# Fitting a helical minibinder to GrpE

The helices of the bacterial protein GrpE mix leucines and isoleucines with polar and charged side chains. A binder must cover enough greasy surface to pay for association without stranding the polar groups that it takes away from water.

Target sequence: MADKKEKLKNLKKELEELKKQKEEYLAGWQRSQADLSNYKKEEIARIGELLKYSTEELILKIFPILDNFETAEKAVSKDLKDNEHFKGVLQIKAQLKSLLKSLGLEEIKTVGEKFNPNFQEVVKEVEIKEKESGTITEEIQKGYTLHGKVLRPAKVKVVK

Starting binder, a 75-residue design with two helices: MRRPSPEEARRRLRRTFRRILSEILEVVDYHLRKLSRRPSSGGSGEEFREFAMILALLFAIREQLRGIQGLFRRR

In silico complex, binder last:
Amino acid sequence: MADKKEKLKNLKKELEELKKQKEEYLAGWQRSQADLSNYKKEEIARIGELLKYSTEELILKIFPILDNFETAEKAVSKDLKDNEHFKGVLQIKAQLKSLLKSLGLEEIKTVGEKFNPNFQEVVKEVEIKEKESGTITEEIQKGYTLHGKVLRPAKVKVVK
Amino acid sequence: MRRPSPEEARRRLRRTFRRILSEILEVVDYHLRKLSRRPSSGGSGEEFREFAMILALLFAIREQLRGIQGLFRRR
């Protein structure tokens, strides 16, 4: 009677030890999955750093494509945004912009900002009495920086 | 974990960038084929103009992306 009770107690203790080991393995597996996900994100960022020297020319060749998207979006009515093929155009733009942003490309801020010749180029001056002189009123062409360096200044209209 | 050599990193970079461009081009080609095969019968002049604009944009994007892609196939 006592021997059987002692064996049962030992088996229950062993079961709890195995359950604890299982939980530790599961936690380790979950950490490994998280580490793999983070590694993939870091690899994309590392690729961006390496592209800084070798793909600036390629990024510059993509700018006309981005400009075509901006022109098309200005030309279409709001109701066209539900068109399947125009949605495809916008999806292509989003994928391309996401890639470029992950490589360190950023859009230069324009409308509402104060003109800064390091970042923008004035195409036209306009007279608006209620706005402060030097305020950017319209973006004519997007400008971009790569890792903080200006690749192309934005073209803007400013208040006279 | 050991960082790749500059040569290995450059090769990985070209391959990754090239792969992503190919994926974007596949989406462009899909919509071009779908628009070319099933032109809307009749309809308003506005609908025709919108169709023509989307088609022209997709064609221009395809040619520009093919041009960039060609830079990776210098052989």
């Amino acid at each position: 009677m006592a021997d059987k009770k002692e064996k049962l107690k030992n088996l229950k203790k062993e079961l709890e030890e195995l359950k604890k080991q299982k939980e530790e393995y599961l936690a380790g597996w979950q950490r490994s999955q998280a580490d793999l996900s983070n590694y993939k994100k870091e690899e994309i960022a590392r690729i961006g750093e390496l592209l800084k020297y070798s793909t600036e020319e390629l990024i510059l060749k993509i700018f006309p494509i981005l400009d075509n998207f901006e022109t098309a979006e200005k030309a279409v009515s709001k109701d066209l945004k539900d068109n399947e093929h125009f949605k495809g155009v916008l999806q292509i733009k989003a994928q391309l912009k996401s890639l470029l942003k992950s490589l360190g490309l950023e859009e230069i801020k324009t409308v509402g900002e104060k003109f800064n010749p390091n970042f923008q180029e004035v195409v036209k001056e306009v007279e608006i009495k209620e706005k402060e002189s030097g305020t950017i009123t319209e973006e004519i062409q997007k400008g971009y920086t790569l890792h903080g360096k200006v690749l192309r200044p934005a073209k803007v209209k400013v208040v006279k | 974990m050991r960082r790749p050599s500059p040569e290995e990193a450059r090769r990985r970079l070209r391959r990754t960038f090239r792969r992503i461009l190919s994926e974007i081009l596949e989406v462009v080609d899909y919509h071009l084929r779908k628009l070319s095969r099933r032109p809307s019968s009749g309809g308003s002049g506005e609908e025709f103009r919108e169709f023509a604009m989307i088609l022209a944009l997709l064609f221009a994007i395809r040619e520009q992306l093919r041009g960039i892609q060609g830079l990776f196939r210098r052989r």

All structures and binding effects here come from computation, not experiment. Mutations are always in the binder, and each mutant is made from, and compared with, the best design so far.

## 1. K34->D

K34 lies in helix 1 and has no assignable contacts, because the starting design has no reliable placement on GrpE. With aspartate, predicted affinity is lower. The mutant cannot be placed either, so the cost of reversing this charge has no structural explanation.

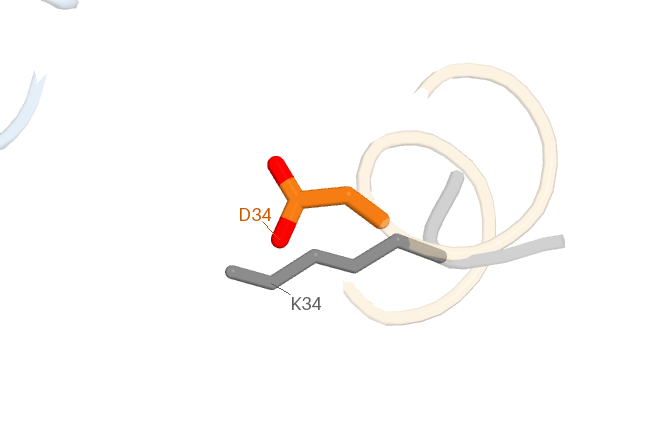
K34->D, with no target residue near enough to draw; close-ups show old side chains in gray, new ones in orange and target residues in blue. Only one of the repeated predictions is pictured each time, with dashes for its possible hydrogen bonds; the text follows the consensus of the predictions, so the two can differ.

## 2. R3->K

R3, in the N-terminal loop, has no known partner. Lysine leaves predicted affinity about where it was. The swap keeps the positive charge, and the binding mode remains uncertain.

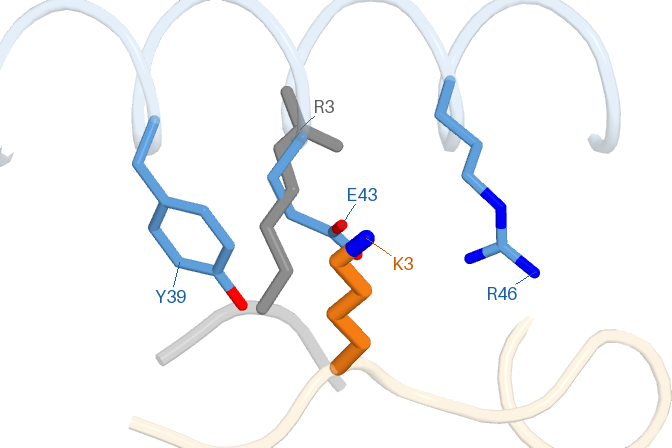
R3->K with target Y39, E43 and R46.

## 3. L71->K

L71 sits near the end of helix 2, its contacts unresolved. The mutant is expected to bind about as well as the start. Trading a greasy side chain for a charged one does not settle the binder on the target.

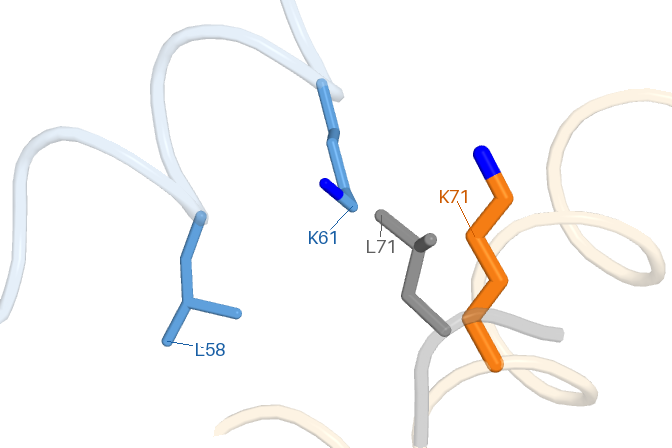
L71->K with target L58 and K61.

## 4. L71->F

The same leucine now becomes aromatic. Predicted affinity is essentially unchanged, and there is still no dependable docking arrangement. Together with the lysine result, this suggests that position 71 is not what limits the starting design.

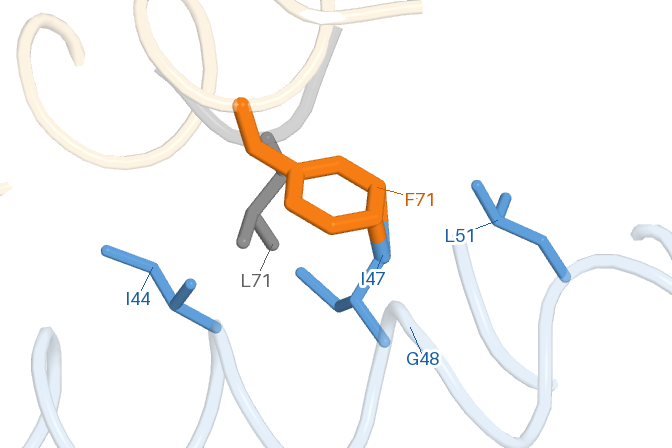
L71->F in an overlay, with target I44, I47, G48 and L51.

## 5. L57->G

L57 is in the middle of helix 2, also without assignable contacts. The glycine mutant is expected to be a weaker binder. It has no reliable placement, but glycine removes the side chain and loosens helices, either of which could account for the loss.

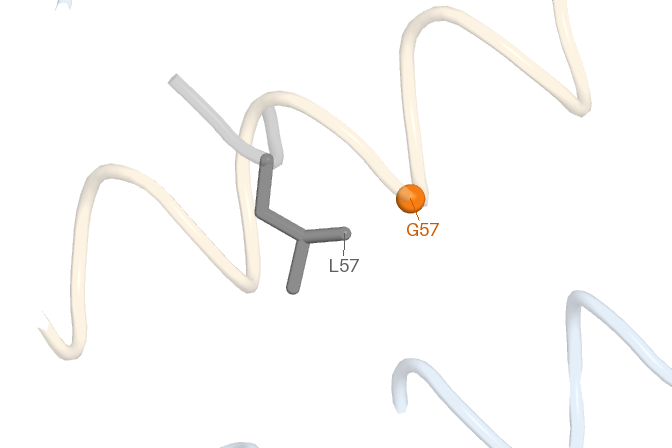
L57->G in an overlay, with no target residue near enough to draw.

## 6. I20->Y

I20, in helix 1, has no established partner at this stage. Tyrosine makes little difference to predicted affinity. The larger ring and its hydroxyl leave the binding mode unresolved.

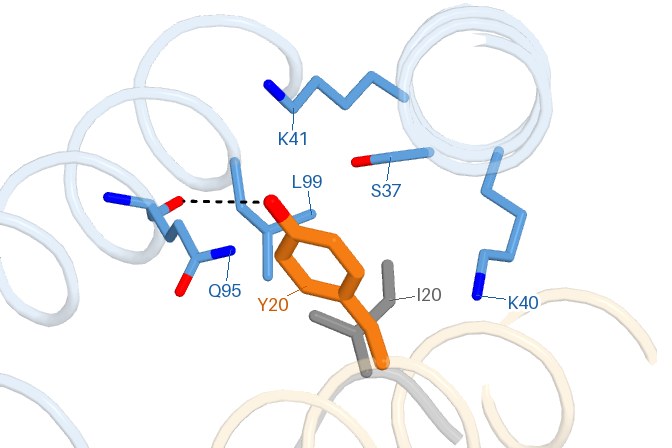
I20->Y with target S37, K40, K41, Q95 and L99.

## 7. I24->V

I24 lies one turn farther along helix 1, its contacts likewise unknown. Predicted affinity is lower with valine. One carbon less might mean poorer packing, though no trustworthy complex is available to check this. The start remains the best design so far.

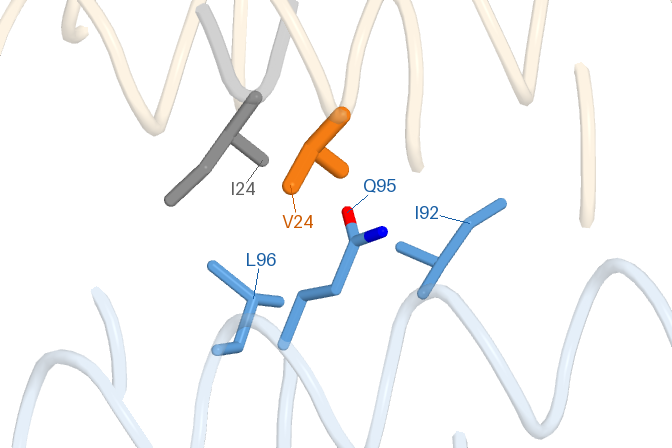
I24->V with target I92, Q95 and L96.

## 8. R14->F

R14 is a charged residue early in helix 1, with no defined target contact. With phenylalanine, predicted affinity is higher, and the binder now takes up a credible position on GrpE. F14 rests against target L58. A ring probably suits that leucine better than arginine, whose charge is costly to bury. R14->F is carried forward.

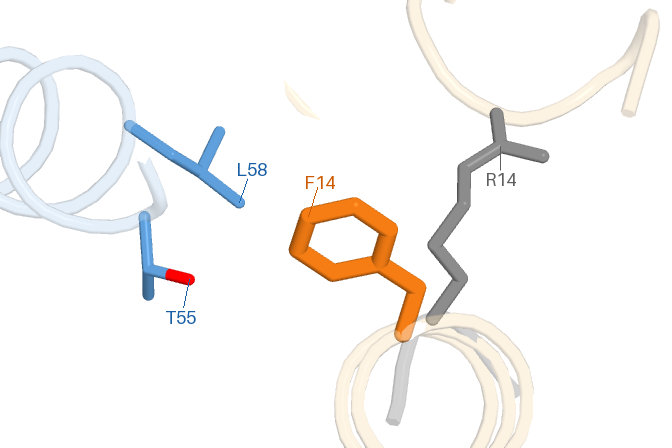
R14->F in an overlay, with target T55 and L58.

## 9. F72->V

F72, at the end of helix 2, also touches target L58. Shrinking it to valine leaves predicted affinity about level. V72 still reaches L58, while binder L13 gains contact with target I47 and binder R75 forms a salt bridge to target E57. The ring appears dispensable, but the extra contacts bring no net benefit, so F72 stays.

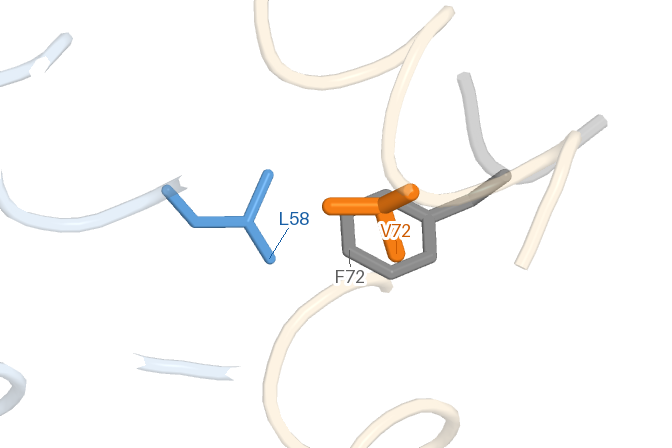
F72->V in an overlay, with target L58.

## 10. V27->R

V27, in helix 1, leans on target I92. The arginine mutant is expected to be a stronger binder. R27 keeps the I92 contact, lies along target Q91, and hydrogen-bonds to both Q91 and Q95. Arginine probably fits this border because its carbon stem covers the isoleucine while its tip reaches the amides. V27->R joins R14->F in the best design so far.

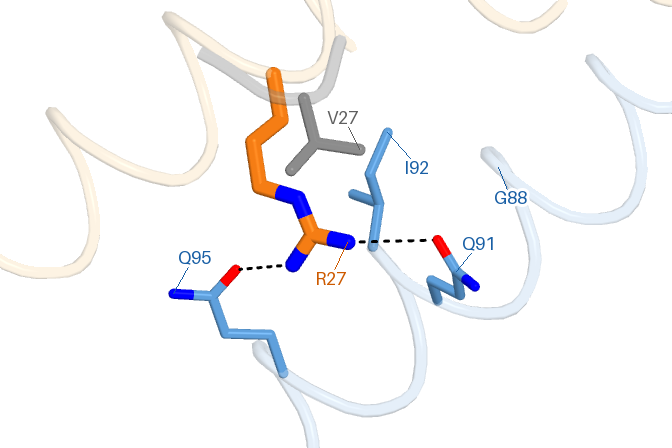
V27->R with target G88, Q91, I92 and Q95.

## 11. E50->I

E50, in helix 2, hydrogen-bonds to S77 and touches L80, both in a target loop region. Predicted affinity is far lower with isoleucine, and the binder loses its defined placement. An isoleucine side chain cannot hydrogen-bond to the serine, which suggests that this polar link helps locate the helix. E50 is retained.

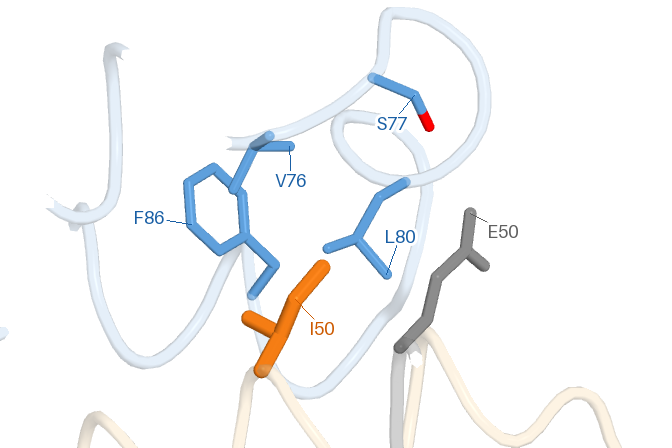
E50->I laid onto the earlier design's pose, with target V76, S77, L80 and F86.

## 12. I24->L

In the best design so far, I24 sits against target Q95 and L96. Leucine gives much the same predicted affinity. L24 keeps those partners and adds I92; elsewhere, binder M53 meets target A75 and binder I54 leaves target H85. Given the earlier loss with valine, albeit in a different background, size may matter more here than branching. I24 stays.

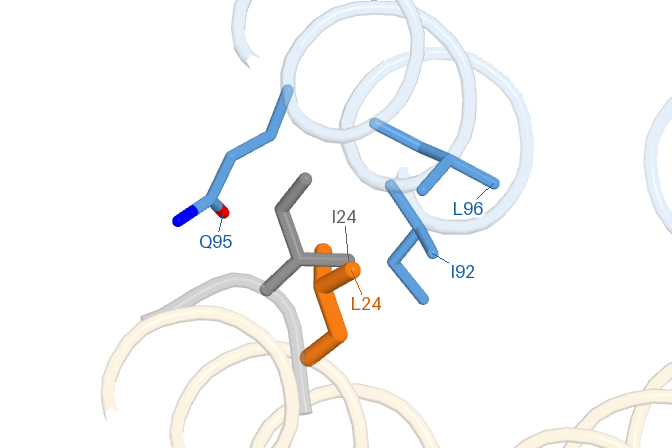
I24->L with target I92, Q95 and L96.

## 13. R11->Y

R11, in helix 1, makes no consistent contact with the target. The tyrosine mutant is expected to bind about equally well. Y11 reaches target I47, but binder F14 loses its contact with target L58. The two effects may cancel, and the mutation is not kept.

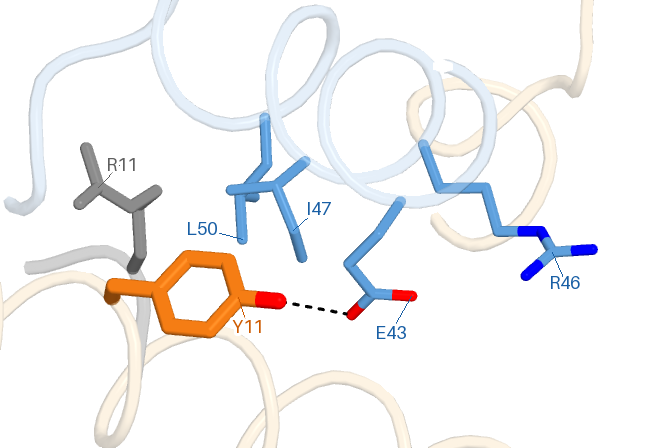
R11->Y with target E43, R46, I47 and L50.

## 14. F17->H

F17, in helix 1, nestles among target L58, I62, L99 and L103. Histidine makes predicted affinity far lower, and no reliable complex remains. Its smaller, polar ring would find no hydrogen-bonding partner among these side chains. F17 therefore looks like a central hydrophobic anchor, and it stays.

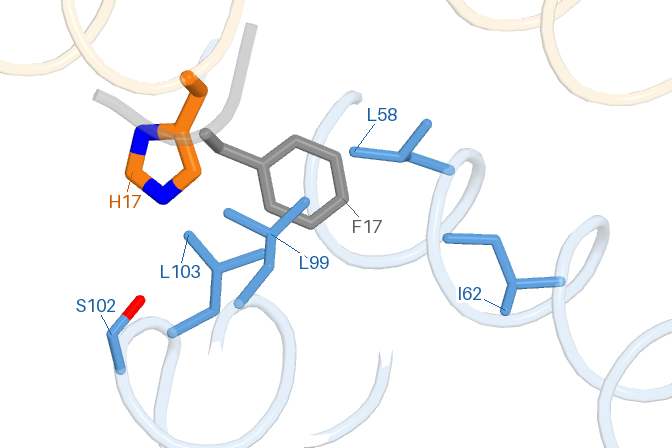
F17->H with target L58, I62, L99, S102 and L103.

## 15. F72->I

F72, lying against target L58, this time becomes isoleucine. Predicted affinity holds roughly steady. I72 maintains the contact, and binder L13 picks up target L51. As with valine, a smaller hydrophobic side chain seems sufficient without being an advantage, so the best design so far is unchanged.

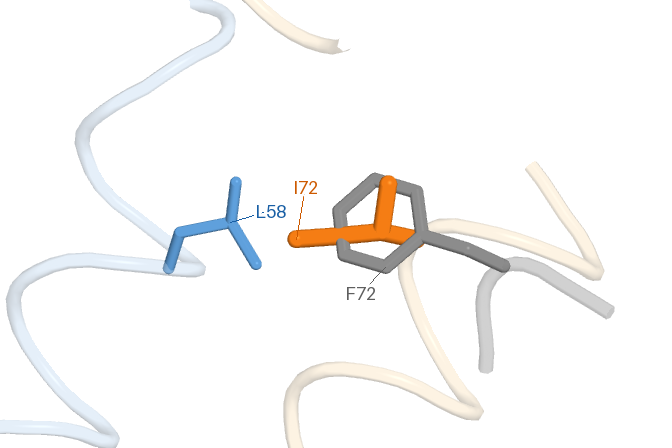
F72->I in an overlay, with target L58.

## 16. L65->M

Binder L65, in helix 2, packs against target I65. The methionine mutant is expected to be a weaker binder. M65 only grazes I65, and the binder shifts, its M53 gaining target A75 and its I54 losing target H85. Those last changes also accompany the neutral I24->L, so the likelier cause is that flexible, unbranched methionine fits I65 less snugly. L65 stays.

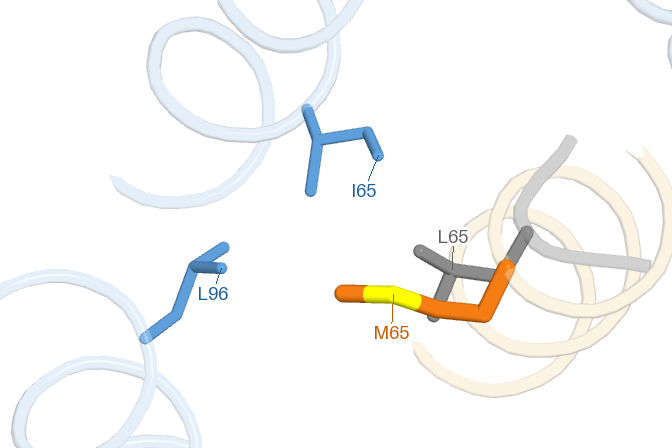
L65->M in an overlay, with target I65 and L96.

## 17. I20->Q

I20 now has a defined partner, target L99. With glutamine, predicted affinity is higher. Q20 touches the same leucine and gains no hydrogen bond to the target, so the contacts do not explain the improvement. Glutamine may simply sit better in a helix than isoleucine does. I20->Q is carried forward.

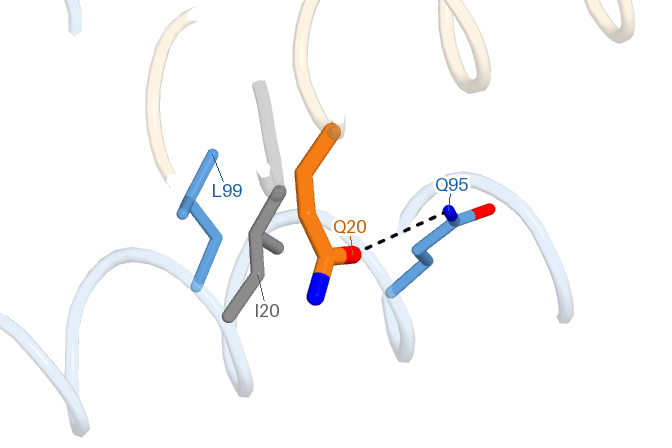
I20->Q with target Q95 and L99.

## 18. I54->F

I54, in helix 2, contacts target L80, H85 and F86. The phenylalanine mutant is expected to be a stronger binder. F54 keeps L80 and F86, gives up H85, and extends to A72, V76 and V89, probably filling this hydrophobic hollow more completely.

The binder also shifts. Its I24 gains target I92 and its H31 gains H85 and V89, while its E50, L57 and I61 lose target L80, V89 and I65, respectively. The benefit may thus reflect the new seating as well as the ring itself. I54->F is kept.

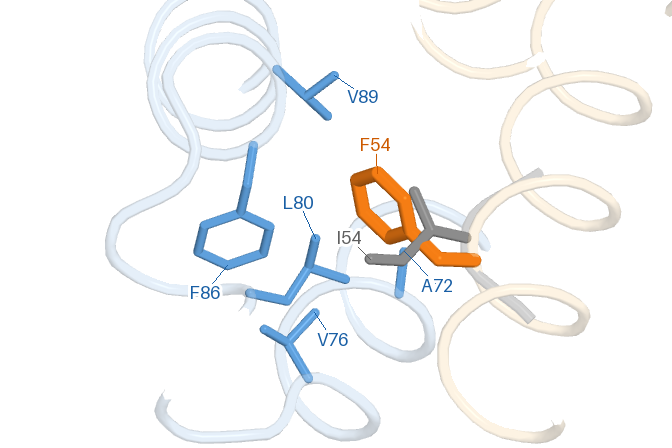
I54->F in an overlay, with target A72, V76, L80, F86 and V89.

## The resulting design

The best design overall carries R14->F/I20->Q/V27->R/I54->F. Its predicted affinity is far higher than that of the start, and its interface is modelled with confidence.

Final sequence: MRRPSPEEARRRLFRTFRRQLSEILERVDYHLRKLSRRPSSGGSGEEFREFAMFLALLFAIREQLRGIQGLFRRR

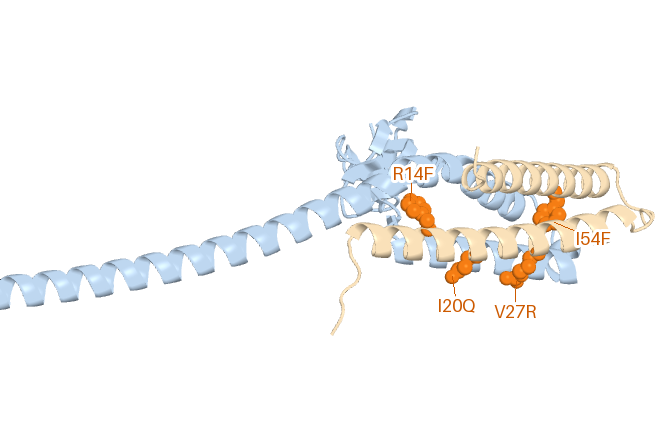
The final complex, with the target pale blue, the binder pale orange and side chains that differ from the start as orange spheres.

## What GrpE wants from a binder

The predictions favor aromatic side chains on two hydrophobic patches. At one, binder F17 sits among target L58, I62, L99 and L103, with binder F14 alongside on T55 and L58. At the other, binder F54 fills the space bounded by target A72, V76, L80, F86 and V89. Between them, the models prefer isoleucine or leucine at binder position 24, against target I92, Q95 and L96, and leucine at position 65, against target I65.

At the borders, the predictions favor long polar side chains. Binder R27 covers target I92 and hydrogen-bonds to Q95, binder E50 hydrogen-bonds to the side chain and backbone of target S77, and glutamine is preferred at binder position 20. Binder E23, H31 and Q64 also hydrogen-bond to target Q95, H85 and N68, respectively, though their contributions are untested. So is the effect of binder E47 lying near the like charge of target D79.

The predictions argue most strongly against a polar ring at binder position 17 and a greasy replacement for E50. They also disfavor methionine at 65 and, in the starting background, valine at 24, aspartate at 34 and glycine at 57. Positions 3, 11, 71 and 72 tolerate the substitutions tried, and extra contacts at the fringe of the site bring no predicted gain.